The target is a DprA winged helix domain-containing protein from Nitrospirota.

Target sequence: MNIRQDERDDASMSNRRLLELLRERGPQTLDHLCAISELGWSQVLLAVDRLSRTREVVLHLIGPCEYHVSLTGADR

Starting minibinder: SRAALTKKGDHYQIKIYPADAEDEDEGPIRTIEVTKFTGLAMAEEIGNATIVTAKEALRIVKESGVDDEDVISALESVIAAQ

The two are predicted to dock like this:
Amino acid sequence: MNIRQDERDDASMSNRRLLELLRERGPQTLDHLCAISELGWSQVLLAVDRLSRTREVVLHLIGPCEYHVSLTGADR
Amino acid sequence: SRAALTKKGDHYQIKIYPADAEDEDEGPIRTIEVTKFTGLAMAEEIGNATIVTAKEALRIVKESGVDDEDVISALESVIAAQ
């Protein structure tokens, strides 16, 4: 079994889980995404980075190092 | 302090160890994971994690006494890409 493929599969599941949560609940802070997704901090941060790069989510700075995550185009 | 840099595709992982450790404890005193696109980083210590910028991560690394050029260069490249 290829451990690197398992990591890629985990990344895809993390992306999908965050997208589903944002679709269901609207914009969320990074802290809250960790709490409701049951993913670790690094998994959430990396998934948000990947989804931002593909323009599937947008980060809004709402305070010193506090970010709000929303779906791209949901309420433009 | 000593640091280990790992490149993990779309992010960097930096583990900082006590200067006098030979890996006996097997645990870093701090782990920093830095994203390449958004430039956000997570600084983790003793079960706590905080989101910081790559600039703050660089400051943390330097204040920990790390002088590893590969580590510093990785953080600077993320900062420059912002």

Nothing here was measured at the bench: every structure and every effect on binding comes from a prediction model.

The first step is T38S, and it gives a predicted loss. In the starting design, T38 sits in a binder loop and hydrogen-bonds to the target's D49 through both backbone and side chain. Serine keeps the hydroxyl but lacks the methyl group, and the model can no longer place the binder with confidence. That methyl may help hold the hydroxyl in position. The starting sequence remains the working design, the one each new swap is made on and compared with.

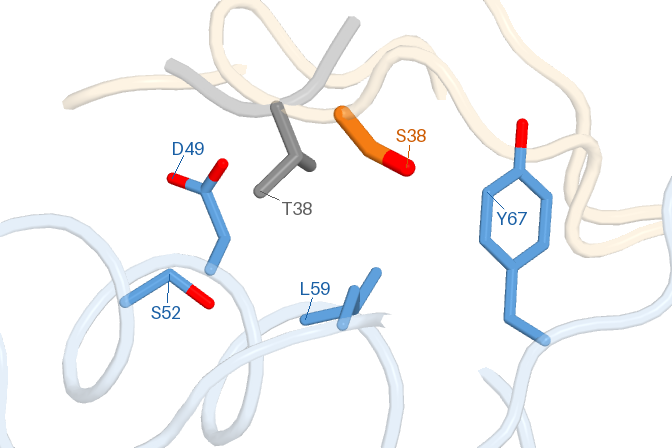
T38S overlaid on the earlier pose, with the old side chain gray, the new one orange, and target residues D49, S52, L59 and Y67 blue. Dashes in these pictures mark polar contacts in a single prediction; some don't hold up in repeat predictions, and the text doesn't count them.

M42L, on the binder's fourth strand, comes out behind in the prediction. The methionine rests against W41 and S42 on a target helix, while the leucine variant has no reliable docking position. Both side chains are hydrophobic, so shape is the likelier issue: a flexible, unbranched chain may settle beside the tryptophan more easily.

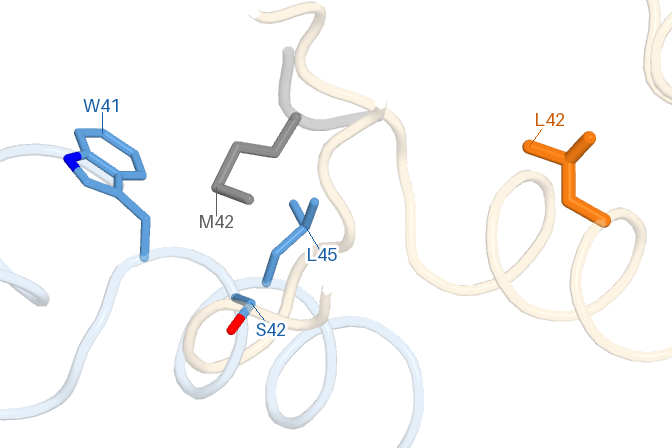
M42L on the earlier pose, beside target residues W41, S42 and L45.

With F37D/A43V, predicted binding is reduced. The binder's loop residue F37 lies against target S52 and R53 and makes a backbone hydrogen bond to D49, whereas binder A43 has no consistent contact. The variant's placement is uncertain. Aspartate removes a broad ring and brings negative charge near D49, a plausible cost, though the valine could also be responsible.

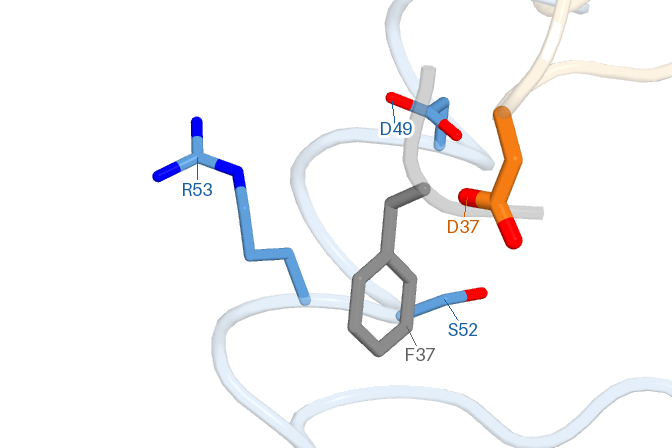
F37D on the earlier pose, with target residues D49, S52 and R53.

T38R/A41Q is a predicted loss. Arginine replaces the compact threonine bonded to target D49, and glutamine replaces a fourth-strand alanine that only grazes target L45. Arginine might seem a natural partner for aspartate, but no convincing complex forms. Either longer side chain may be hard to accommodate.

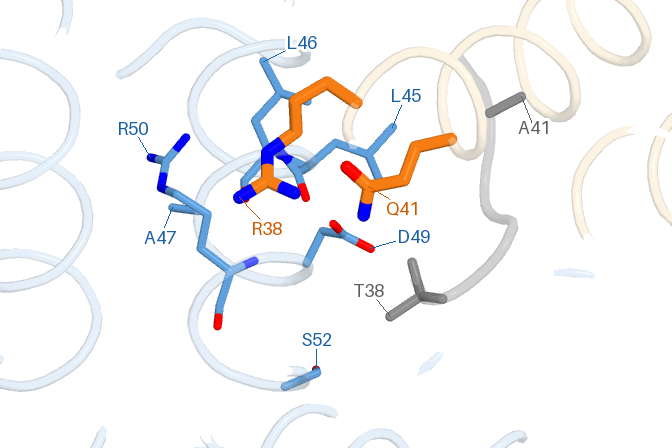
T38R/A41Q on the earlier pose, near target residues L45, L46, D49 and R50.

Next, D10W/M42I falls behind in the prediction. Binder D10 is in a loop that skims target D49, R50 and R53, and tryptophan puts a bulky ring by that charged patch. Isoleucine puts a branched chain where methionine met target W41 and S42. The model finds no dependable arrangement, and the two effects cannot be separated.

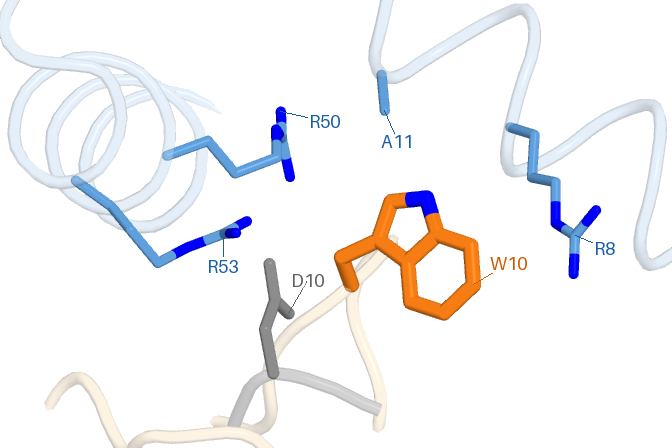
D10W on the earlier pose, among target residues R8, A11, R50 and R53.

F37Y/A41E also reduces predicted binding. Tyrosine adds a hydroxyl to the ring that lay on target S52 and R53, and glutamate introduces a charge where alanine brushed target L45. A carboxylate beside a leucine could be costly, but with the binder's position unresolved, that is only a guess.

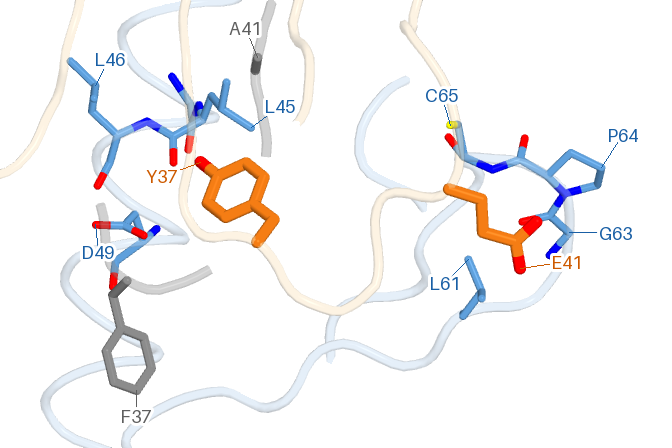
F37Y/A41E on the earlier pose, with target residues including L45, L46 and D49.

D23S brings a predicted loss. This binder loop residue has no lasting contact with the target, yet the serine variant cannot be docked with confidence. The contacts do not explain the result, and the working design is still the starting sequence.

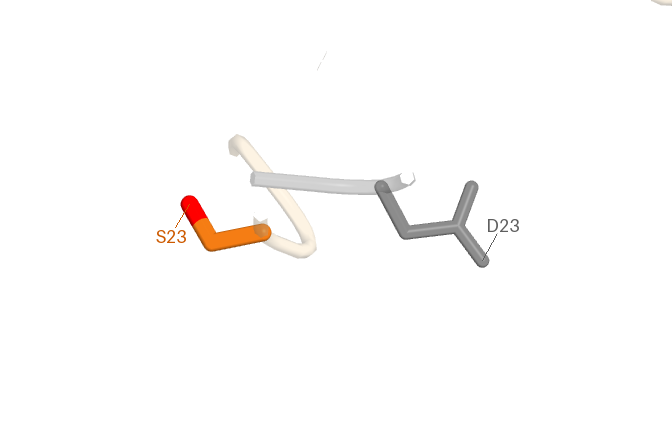
D23S, with no target residue near enough to be drawn.

E33L/V71I produces a large predicted gain. Position 33, on the binder's third strand, lightly brushes target S42 and L45 as either glutamate or leucine. Position 71, in the binder's second helix, makes no regular target contact before or after. Leucine may suit the edge of a hydrophobic patch better than a charge does, and isoleucine may improve the binder's own packing, but this step cannot divide the credit. Both swaps enter the working design.

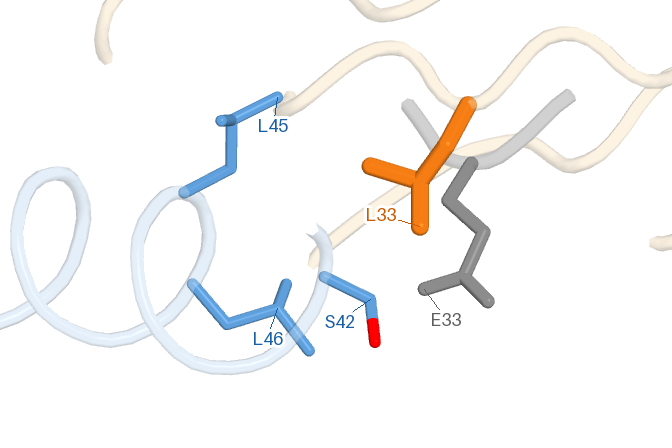
E33L beside target residues S42, L45 and L46.

M42L/I51F comes out far behind in the prediction. In the working design, M42 touches target W41, and I51, on the fifth strand, nestles against target L30, L45 and Y67. Changing both disturbs two parts of the same hydrophobic surface and leaves the binder without a trustworthy placement.

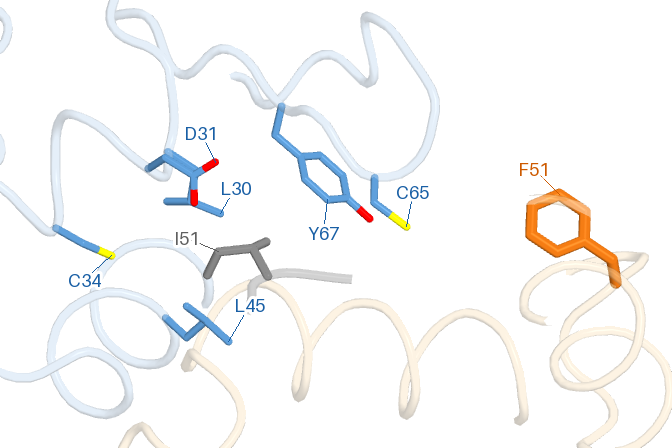
I51F from the double swap, on the earlier pose near target residues L30, L45 and Y67.

I51F alone is a large predicted loss as well. Even with the binder's M42 intact, the model cannot settle on a complex, so phenylalanine is enough to do the damage. The space between target L30, L45 and Y67 probably fits isoleucine better than a wide, rigid ring.

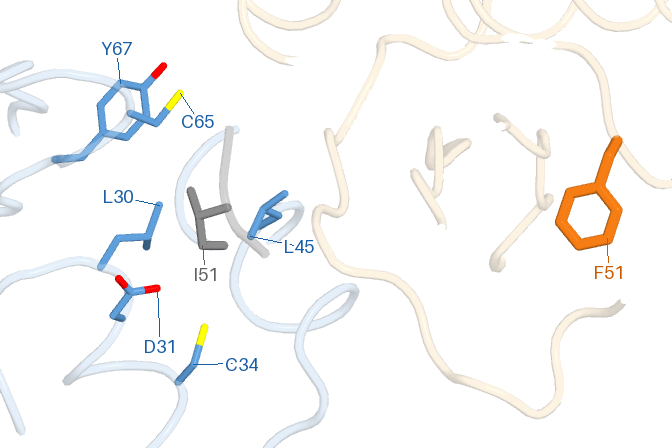
I51F alone on the earlier pose, with target residues L30, C34, L45 and Y67.

L33E restores the original glutamate while keeping I71, and predicted binding is reduced. The glutamate gains a hydrogen bond to target S42, where leucine only skimmed S42 and L45. This isolates a benefit from leucine, which stays. It also shows that an added hydrogen bond need not help, perhaps because a charged group must shed water to make it.

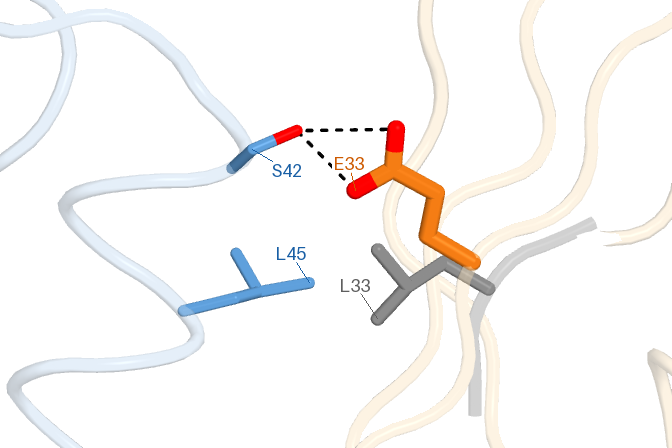
L33E next to target residues S42 and L45.

A49P, on the binder's fifth strand, comes out far ahead in the prediction. Alanine and proline both lean on target W41, so the partner is unchanged. Proline rings often sit well against aromatic faces, and proline also restricts the backbone. Either property could explain the gain, and P49 joins the working design.

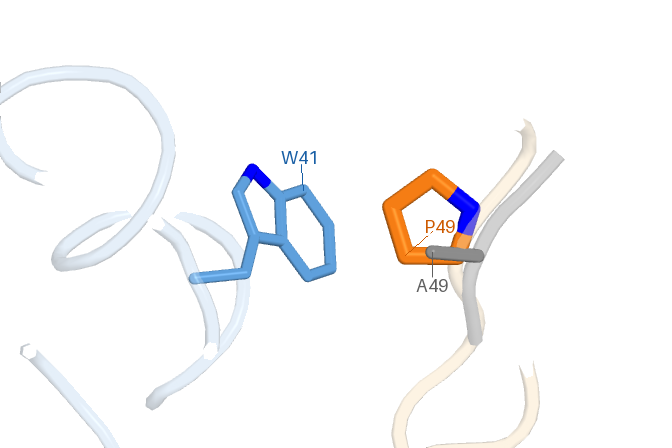
A49P beside the target's W41.

With L40F, predicted binding is sharply reduced. On the fourth strand, leucine reaches target L30, L45, V48, L59 and Y67, and phenylalanine reaches the same set. The losses appear elsewhere: binder T35 gives up its hydrogen bond to target D49, binder I51 leaves target L45, and binder V52 leaves target C65. The larger ring seems to act as a wedge, keeping its own contacts while displacing its neighbours.

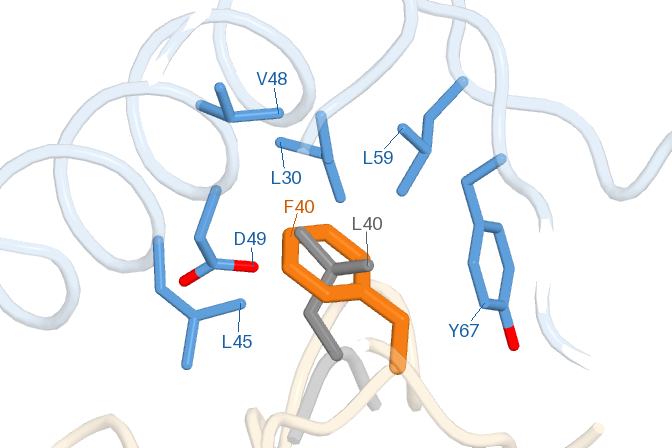
L40F among target residues L30, L45, V48, L59 and Y67.

M42V/E56M is a predicted loss. Binder M42 now spans target W41, S42 and L45, and the shorter valine retains only L45. In the binder's first helix, E56 touches target C65, a contact that methionine does not maintain. Each swap sacrifices some interface, so either could account for the result.

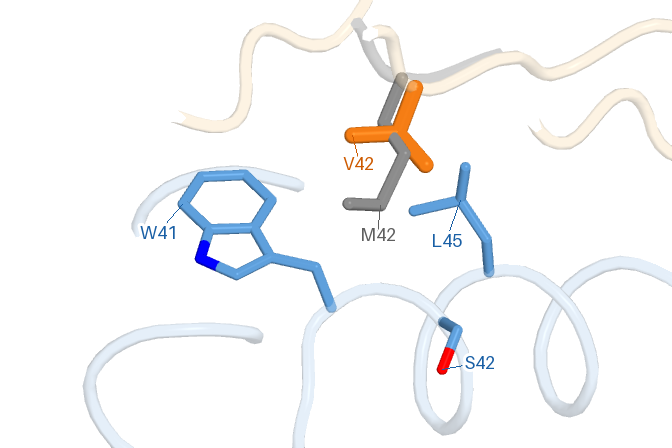
M42V with target residues W41, S42 and L45.

L33Q/I51V lands far behind in the prediction. Glutamine trades leucine's glancing contacts for a hydrogen bond to target S42 and packing against W41, which the binder's E44 now meets too. Valine, one carbon smaller than isoleucine, keeps target L30 and Y67 but loses W41 and L45. The new contacts may be a poor exchange for that hydrophobic packing, although neither swap is tested alone.

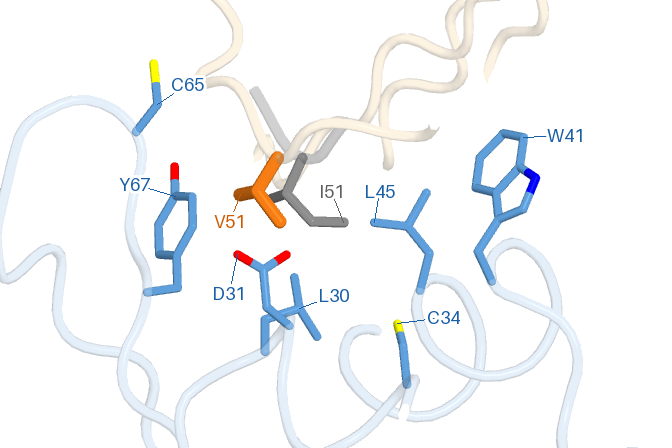
I51V with target residues including L30, W41, L45 and Y67.

Predicted binding drops with H11F/F37Y. Position 11, on the binder's second strand, still touches target L46, and tyrosine preserves the contacts of F37 with target D49, S52 and R53. Farther away, binder L33 and E44 pick up target W41, while binder I51 loses W41 and L45. This suggests a shift in how the binder sits, which either swap might cause.

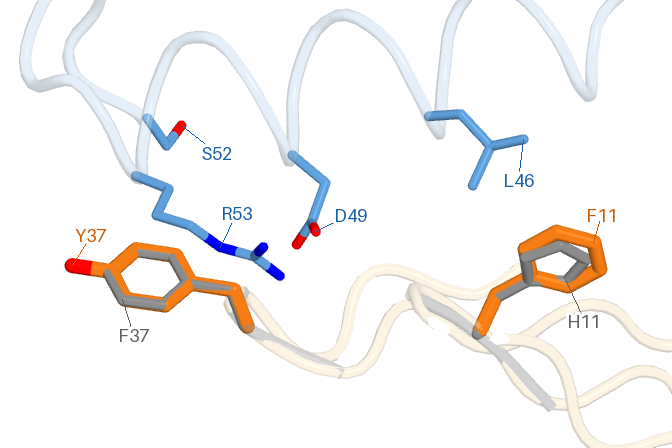
H11F/F37Y with target residues L46, D49, S52 and R53.

T31A/L40V yields a predicted gain. Position 31, on the binder's third strand, has no stable target contact in either form. Valine at 40 keeps target L45, L59 and Y67 and lets go of L30 and V48. Since phenylalanine here appeared to crowd the interface, a smaller residue may let the surfaces seat more comfortably, though T31A could contribute through the binder's fold. Both swaps are kept.

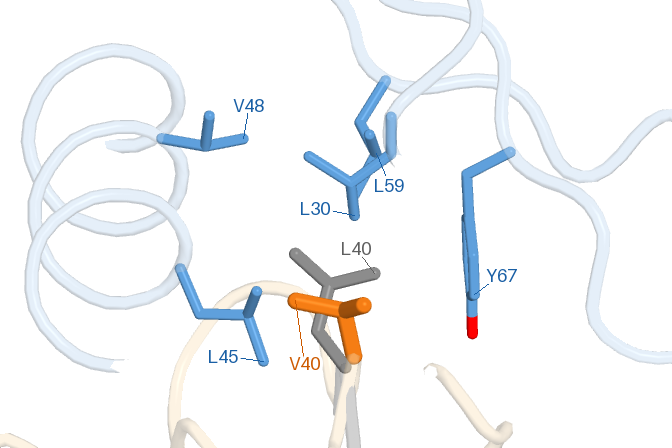
L40V among target residues L30, L45, V48, L59 and Y67.

M42A/I51M gives a large predicted loss. Alanine at 42 still touches target W41 and L45 but misses S42, and methionine at 51 keeps target L30 and L45 but loses W41 and Y67. Binder T53 also comes away from target C65 and Y67. New contacts do form, from binder L33 and E44 to target W41, along with a backbone hydrogen bond from binder V52 to target Y67. They apparently cannot make up for the lost packing.

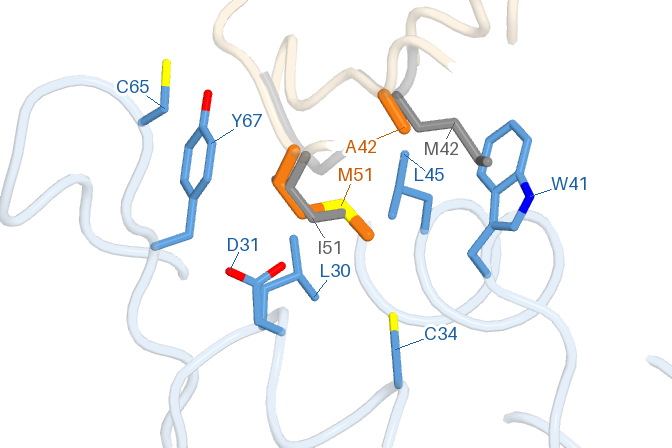
M42A/I51M with target residues including L30, W41, L45, C65 and Y67.

The best design overall carries T31A/E33L/L40V/A49P/V71I. It comes out far ahead of the start in the prediction, with a confidently modelled interface.

Final sequence: SRAALTKKGDHYQIKIYPADAEDEDEGPIRAILVTKFTGVAMAEEIGNPTIVTAKEALRIVKESGVDDEDIISALESVIAAQ

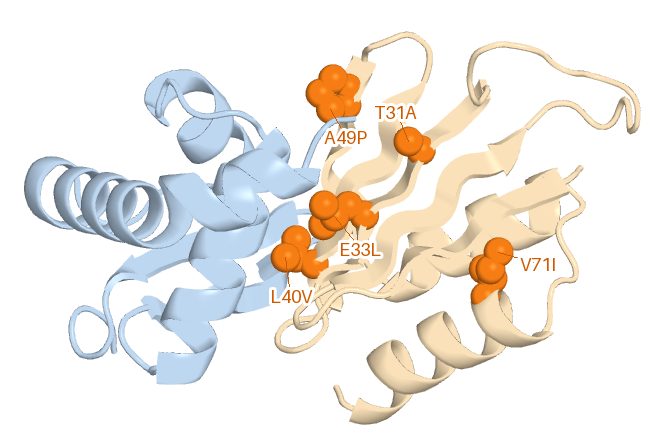
The final complex, with the target pale blue, the binder pale orange, and side chains that differ from the start as orange spheres.

For this target, the predictions favor closely fitted hydrophobic side chains over the surface formed by its L30, W41, L45, L59 and Y67. On the binder, that means a modest aliphatic residue such as valine at 40, flexible methionine at 42, proline at 49 against the tryptophan, and isoleucine at 51. At the edge, leucine at 33 is preferred to glutamate. Binder H11 covers target L46, and binder V52, T53 and E56 gather around target C65.

The polar anchor is the target's D49, held by hydrogen bonds from binder T35, T38 and the backbone of F37. The predictions favor keeping threonine at 38, where even serine falls behind, and phenylalanine at 37, although that position changes only alongside others. They argue against aromatic rings at 40 or 51 and leucine at 42, and paired swaps also caution against shortening 42 or 51. Extra hydrogen bonds at the rim bring no predicted gain when they come at the expense of the central hydrophobic fit.